Review of a minibinder series against Holospora Hda

The target is the DnaA regulatory inactivator Hda from Holospora, or possibly one domain of it.

Target sequence: MIYTHPVLPLFWNPLLDNDSFCVGQSNVHAFEWIQKEKWPCQHVNIYGPKDSGKTHLGMLWAKKHNAVWLPCAHASFVNTKGKYVLDISSCSFNEQDILGFLEEIRESGSSCLWLSALPLHLYCSYPALRSRVIAFLCIQIQEPDDVLLLKVLKKAFYDVGFIVYPQILDFLVKRMDRSFSSIRTIVEKVHEYTLKHHANLSISVVKAALNWKNDCGM

The site combines a helical face bearing Thr55 and Met59 with a largely hydrophobic stretch that includes Val68, Trp69, Leu70, Pro71 and Phe77. Charged and polar residues lie around it. The binder has 67 residues and meets this surface with its first and third helices.

Starting binder sequence: GYEEIAKAAGIAFKEMKEQVDSGEKSLEDAKREKLKEVEKIENPEEREFAEFMLWNVYELLKRAKER

Structure prediction before any mutation:
Amino acid sequence: MIYTHPVLPLFWNPLLDNDSFCVGQSNVHAFEWIQKEKWPCQHVNIYGPKDSGKTHLGMLWAKKHNAVWLPCAHASFVNTKGKYVLDISSCSFNEQDILGFLEEIRESGSSCLWLSALPLHLYCSYPALRSRVIAFLCIQIQEPDDVLLLKVLKKAFYDVGFIVYPQILDFLVKRMDRSFSSIRTIVEKVHEYTLKHHANLSISVVKAALNWKNDCGM
Amino acid sequence: GYEEIAKAAGIAFKEMKEQVDSGEKSLEDAKREKLKEVEKIENPEEREFAEFMLWNVYELLKRAKER
Repeated sequence: MIYTHPVLPLFWNPLLDNDSFCVGQSNVHAFEWIQKEKWPCQHVNIYGPKDSGKTHLGMLWAKKHNAVWLPCAHASFVNTKGKYVLDISSCSFNEQDILGFLEEIRESGSSCLWLSALPLHLYCSYPALRSRVIAFLCIQIQEPDDVLLLKVLKKAFYDVGFIVYPQILDFLVKRMDRSFSSIRTIVEKVHEYTLKHHANLSISVVKAALNWKNDCGM
Repeated sequence: GYEEIAKAAGIAFKEMKEQVDSGEKSLEDAKREKLKEVEKIENPEEREFAEFMLWNVYELLKRAKER
């Protein structure tokens, strides 16, 4: 009783759907696949650079299908027909364990979403594993383009109460690192600065908050 | 962000498994301690994801223990 109240099963919170995910050219193909009710295959590998939205897509798919997010690819985690998420970008890649896991997925009729930085077959040194993994449906997520960064940045500012002029958004997009974590950092620092200094949002405030002395050749 | 939370959940799984297997802590106590860390997350969407990941880790360990 005590341990169950603060953490609910994903299927008990239907508000954890697609509302917060911004779709753009870099991620639309992957997004369409995780929205499918059924796959024509047992394995899908979504790969792409750090902070490209892979983990967020994994969460959306897991929520939609009540999938179990595995800490590693081990046969003992597969007990009945189910759906699984496995992110290998943050843990060691044990090929013998993966071979056993793949057999259990096949035997149980289960499905698995694989998240990685590179196509999964590039991690494989065992020929038997590589030949199995090459058959996975591989879907690339690319770095977000300026349009997507602008959408996400605008939404992030709006969520903390800012209506941001286009010239400020353009200024940021052209100078920021091309990652969603950079967006979060920018918004947090700007928000904190405006509260601390009772300032309105402007390019000068943004420069100050981010310590962007960007060749202030004034 | 989400990637950092997913990575932390993998670490939490290993830590909690060791604590429970060795008898150092019950599964319930291990979960309770990790939940205190999750509650410190300020961003509500990230906190919700972290809560999901902790629940997921707990259920995996609970099923392994019951076998």

All structures and binding outcomes here are computed predictions, not measurements. Each round makes one substitution in the template, meaning the best design so far.

Round 1 changes binder Asn56 to Ile. The asparagine, in the third helix, rests against target Trp69 and hydrogen bonds to its backbone. Predicted binding is judged far worse than the template's. The model cannot place the variant reliably, so its contacts are unknown. Isoleucine has no side-chain group that can hydrogen bond, which may leave the target backbone without a partner.

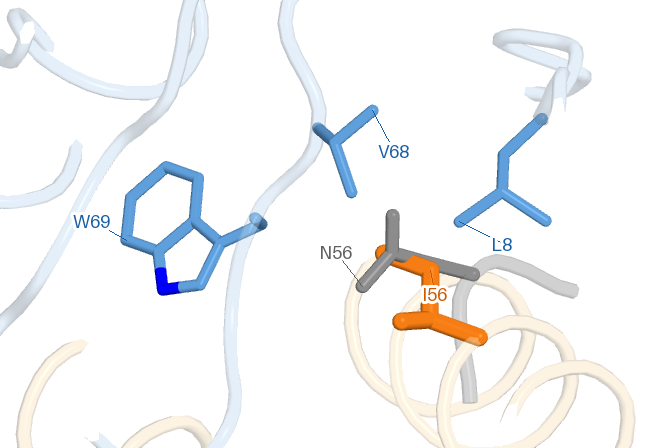
Binder Asn56 to Ile, with the old side chain in gray, the new one in orange, and target Leu8, Val68 and Trp69 in blue. These views use one predicted model apiece and draw its polar contacts as dashes; the text follows the consensus of the predictions, so the two can differ.

Round 2 changes Phe13 to Met in the binder's first helix, where the ring lies against target Pro71 and Phe77. The predicted outcome is a loss of affinity. No dependable pose emerges, but a flexible methionine plausibly covers those two rings less well than a flat aromatic group does.

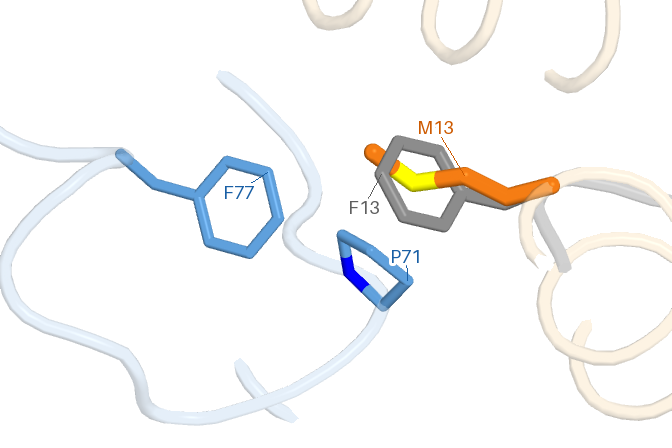
Binder Phe13 to Met, beside target Pro71 and Phe77.

Round 3 changes binder Phe49 to Leu, at a third-helix position touching target Thr55, Met59 and Trp69. The substitution likely disfavors complex formation, and the binder's placement becomes uncertain. Leucine is still hydrophobic but may be too small to bridge these residues.

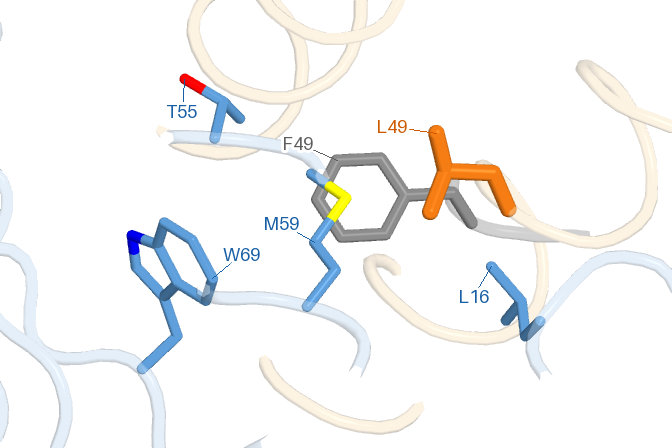
Binder Phe49 to Leu, with target Leu16, Thr55, Met59 and Trp69.

Round 4 changes Glu3 to Phe in the binder's first helix. The glutamate forms a salt bridge with target Lys54 and hydrogen bonds to the backbone of Asp51, though it sits near that residue's negative charge. Modelled binding comes out worse, with no trustworthy structure. Phenylalanine can make neither polar interaction, which probably outweighs any relief from repulsion.

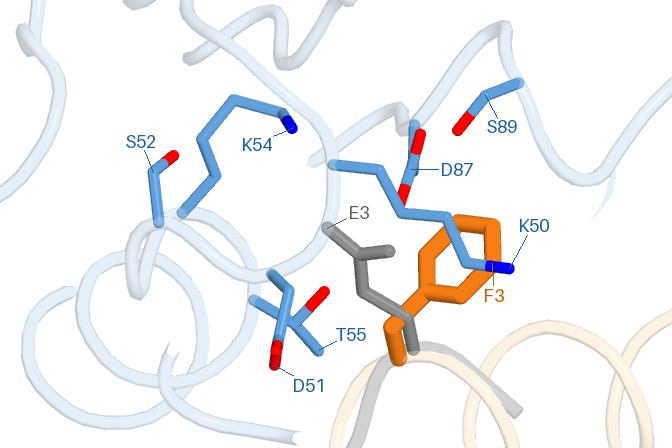
Binder Glu3 to Phe, among target residues including Lys50, Asp51 and Lys54.

Round 5 changes binder Leu60 to Ala. From the third helix, the leucine nestles among target Val68, Leu70, Pro71 and Phe77. The prediction is a large loss of affinity. The model settles on no clear arrangement, and a lone methyl group presumably leaves this hydrophobic patch unfilled.

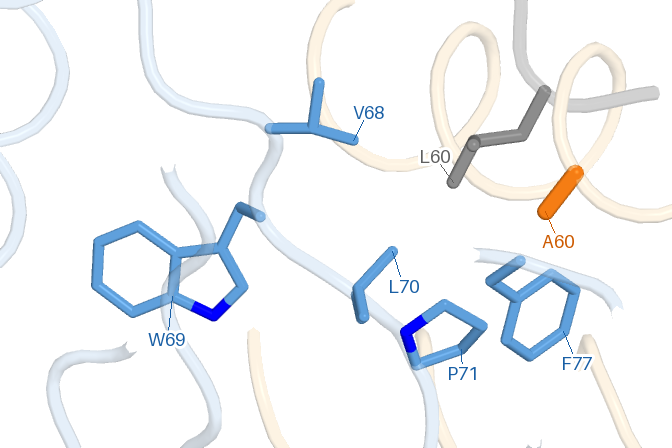
Binder Leu60 to Ala, facing target Val68, Trp69, Leu70, Pro71 and Phe77.

Round 6 changes Phe52 to Ile in the binder's third helix, where the ring leans on target Trp69. This is expected to disfavor the complex. The new contacts cannot be read with confidence, but a shorter, branched side chain may lack the ring's reach and flat face.

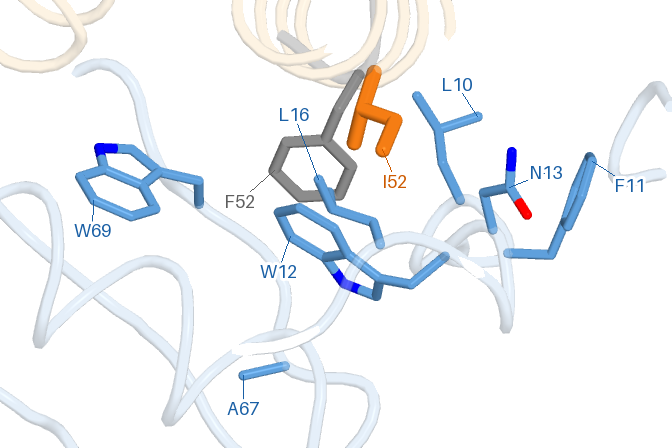
Binder Phe52 to Ile, with target residues including Leu16, Ala67 and Trp69.

Round 7 changes Arg67 to Met at the binder's C terminus, which only grazes target Ser76 and Asn79. Predicted binding is judged equivalent, so the template stays. Methionine finds no lasting contact, suggesting that this end contributes little in the current pose.

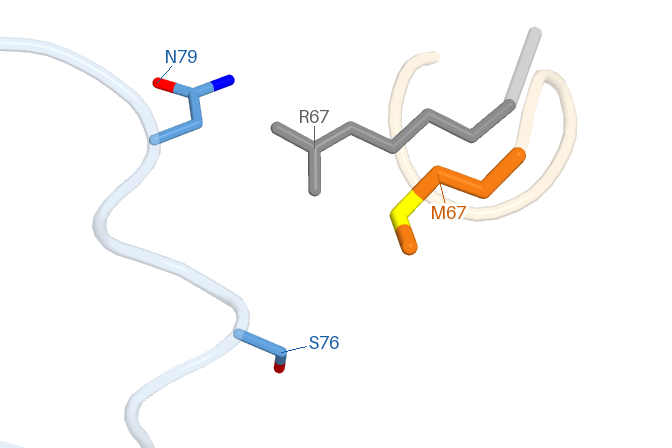
Binder Arg67 to Met, near target Ser76 and Asn79.

Round 8 changes Tyr2 to Ser in the binder's first helix. The tyrosine lies across target Thr55, His56 and Met59. The computed result is reduced affinity, and the starting design remains the template. The variant has no reliable pose, perhaps because serine is too small to cover that helical face.

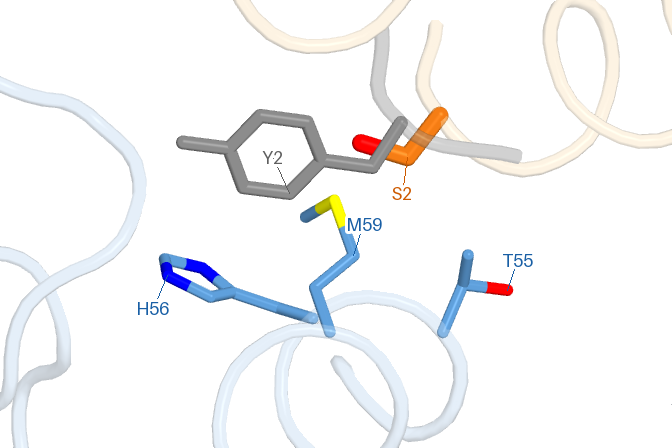
Binder Tyr2 to Ser, beside target Thr55, His56 and Met59.

Round 9 changes binder Ala6 to Glu, at a first-helix position that just brushes target Thr55 and Trp69. The substitution likely favors complex formation, and the variant becomes the template. Glutamate hydrogen bonds to target Trp69 and Ser90 and fits against both, as well as Asp87. Those bonds seem to outweigh the like charge of Asp87.

The pose also shifts. Binder Pro44 and Glu45 now meet target Leu15, and Glu45 reaches Leu16 too. In exchange, binder Tyr2 leaves target His56, binder Glu3 loses its bond to the target Asp51 backbone, and binder Glu46 loses its salt bridge with target Arg184.

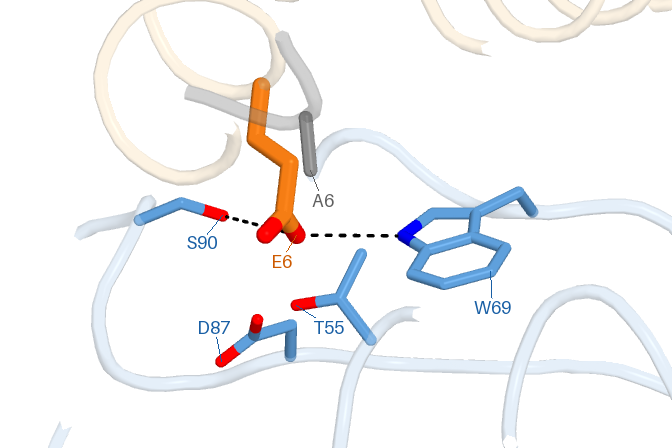
Binder Ala6 to Glu, with target Thr55, Trp69, Asp87 and Ser90.

Round 10 changes binder Phe52 to Tyr. In the shifted pose, the phenylalanine contacts target Met59, Lys63 and Trp69. Binding is predicted to be worse than the template's. Tyrosine hydrogen bonds to the backbone of target Ala67 and stays on Trp69, but gives up Met59 and Lys63. The binder moves, bringing its Tyr2 onto target Met59 and taking its Pro44, Glu45 and Glu48 off target Leu15. On this template, accommodating the hydroxyl appears to cost more packing than the bond repays.

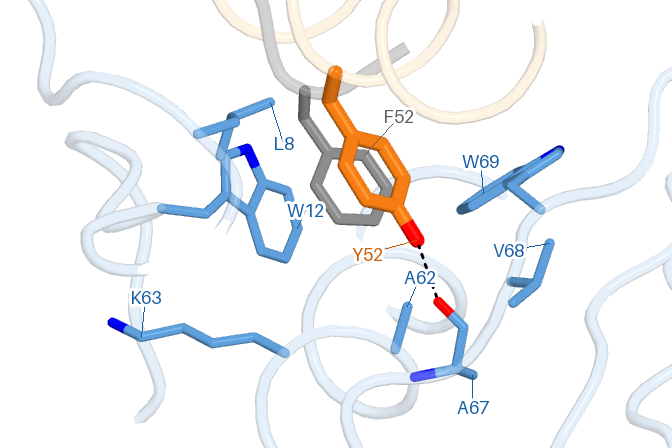
Binder Phe52 to Tyr, with target residues including Ala62, Lys63, Ala67 and Trp69.

Round 11 changes Pro44 to Glu early in the binder's third helix, where proline touches target Leu15. The predicted outcome is lower affinity. Glutamate keeps that contact, and binder Tyr2 gains target Met59. However, binder Glu45 leaves target Leu16, while binder Glu48 trades target Pro14 for Asn13 and loses a salt bridge with Lys63. These neighboring losses may explain the result.

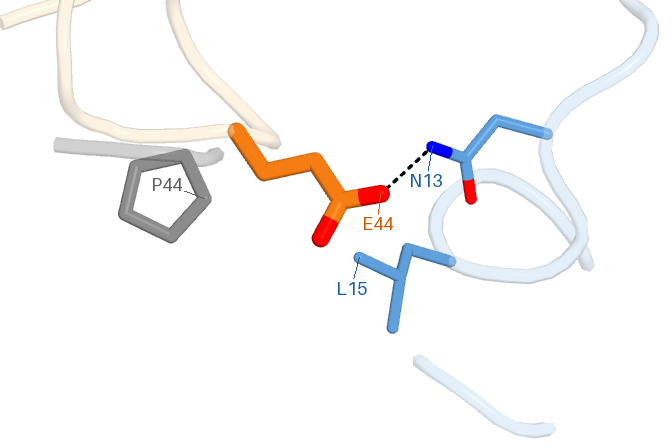
Binder Pro44 to Glu, near target Asn13 and Leu15.

Round 12 changes binder Glu6 to Lys, reversing the charge of the residue that bonds to target Trp69 and Ser90 beside Asp87. The model indicates that this strongly disfavors complex formation. Lysine makes a salt bridge with target Asp87 and a hydrogen bond to Thr55, but the bonds to Trp69 and Ser90 disappear. Binder Glu3 meets target Lys50 and nears the like charge of Asp87, while binder Glu48 leaves target Pro14. Accepting hydrogen bonds here apparently matters more than complementing the nearby charge.

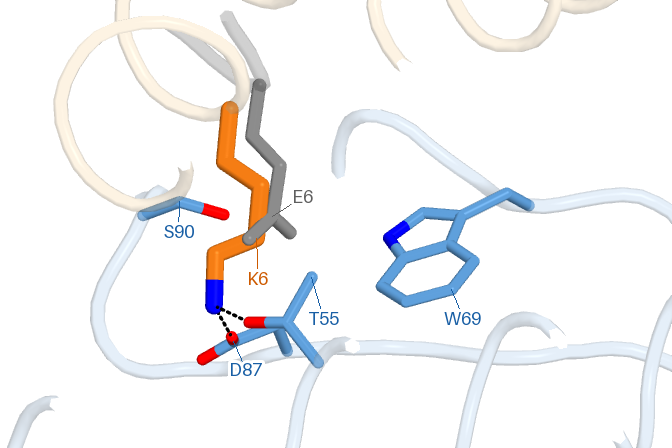
Binder Glu6 to Lys, with target Thr55, Trp69, Asp87 and Ser90.

Round 13 changes binder Asn56 to Ser. The asparagine still touches target Trp69 and bonds to its backbone. Predicted binding is judged better, and Ser56 joins Glu6 in the template. Serine keeps both interactions as the pose shifts. Binder Trp55 gains target Val68, while binder Lys7, Pro44 and Glu48 lose target Ser90, Leu15 and Pro14, respectively. Taken with the isoleucine result, this suggests that the backbone bond matters and that a smaller polar residue makes it with an easier fit.

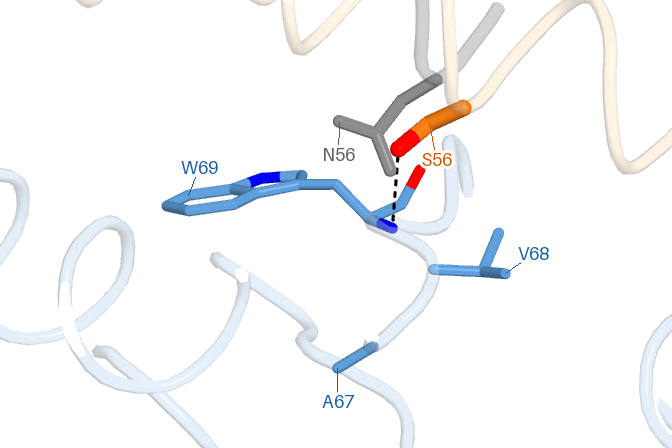
Binder Asn56 to Ser, beside target Ala67, Val68 and Trp69.

Round 14 changes Arg63 to Pro late in the binder's third helix, where arginine rests on target Asn79. The prediction is essentially unchanged affinity, and the substitution is not kept. Proline makes no persistent target contact. The lost contact is probably minor, and a helix-breaking residue may be tolerable so near the chain's end.

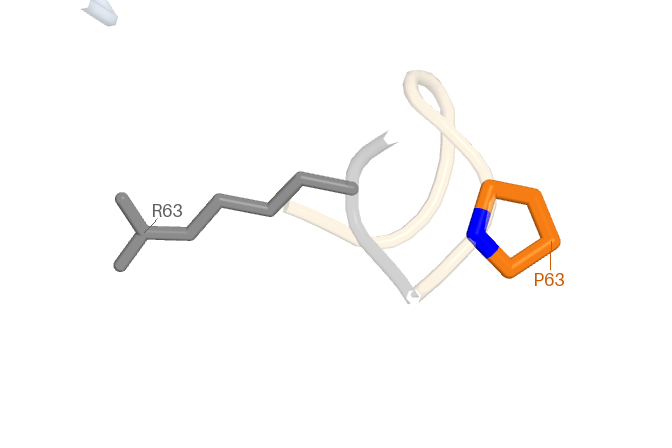
Binder Arg63 to Pro, with the old binder laid onto the new pose and no target residue close enough to draw.

Round 15 changes binder Glu59 to Leu, at a third-helix position in faint contact with target Val68. This likely leaves complex formation unaffected, and the template stands. Leucine also only skims Val68, so its hydrophobic surface seems to go unused.

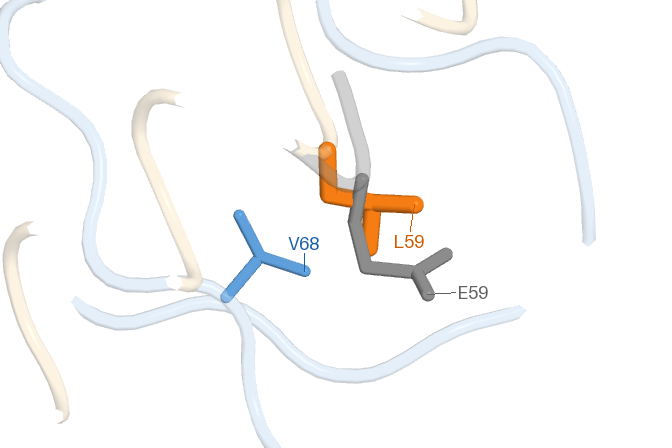
Binder Glu59 to Leu, near target Val68.

Round 16 changes binder Phe52 to Tyr on the template carrying Ser56. Here the phenylalanine contacts target Met59, Ala62, Lys63 and Trp69. Modelled binding is judged better, and the substitution is kept. Tyrosine gives up target Trp69 but retains the other contacts and hydrogen bonds to the backbones of Ala62 and Ala67. Only binder Ser56 distinguishes this template from that of round 10, so the serine probably seats the helix where the hydroxyl can bond at little cost to packing.

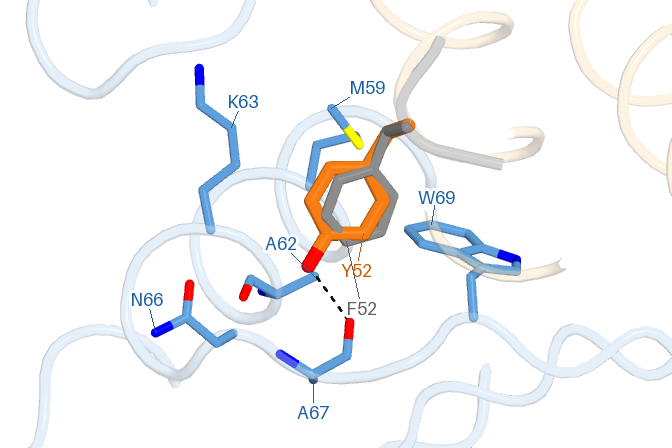
Binder Phe52 to Tyr, with target Met59, Ala62, Lys63, Asn66, Ala67 and Trp69.

The best design overall carries Ala6 to Glu, Asn56 to Ser and Phe52 to Tyr. Its predicted binding is far better than the starting design's, and its interface is modelled with confidence.

Final binder sequence: GYEEIEKAAGIAFKEMKEQVDSGEKSLEDAKREKLKEVEKIENPEEREFAEYMLWSVYELLKRAKER

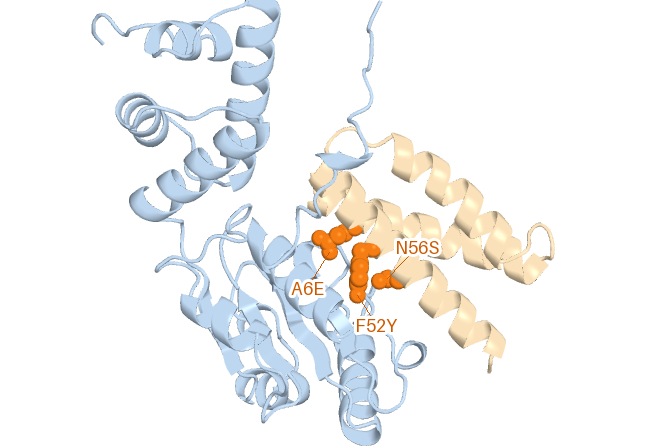
The whole final complex, with the target in pale blue, the binder in pale orange, and side chains that differ from the start as orange spheres.

The predictions favor a binder that covers the hydrophobic surface around target Trp69 with large side chains. Binder Leu60 fills the patch at target Val68, Leu70, Pro71 and Phe77, and binder Phe49 spans target Thr55, Met59 and Trp69. Binder Tyr2 and Phe13 flank them. Smaller or nonaromatic replacements fare worse at all these positions.

The predictions also favor well-placed polar groups on the binder: glutamate at position 6 for target Trp69 and Ser90, and serine at 56 for the target Trp69 backbone. Position 52 prefers an aromatic ring, with tyrosine favored only alongside Ser56. At the rim, binder Glu3, Glu45 and Glu48 pair with target Lys50, Arg184 and Lys63, respectively, though only Glu3 is tested by substitution. The predictions argue against lysine at binder position 6, isoleucine at 52 or 56, phenylalanine at 3 and glutamate at 44, and are indifferent to the substitutions tried at 59, 63 and 67.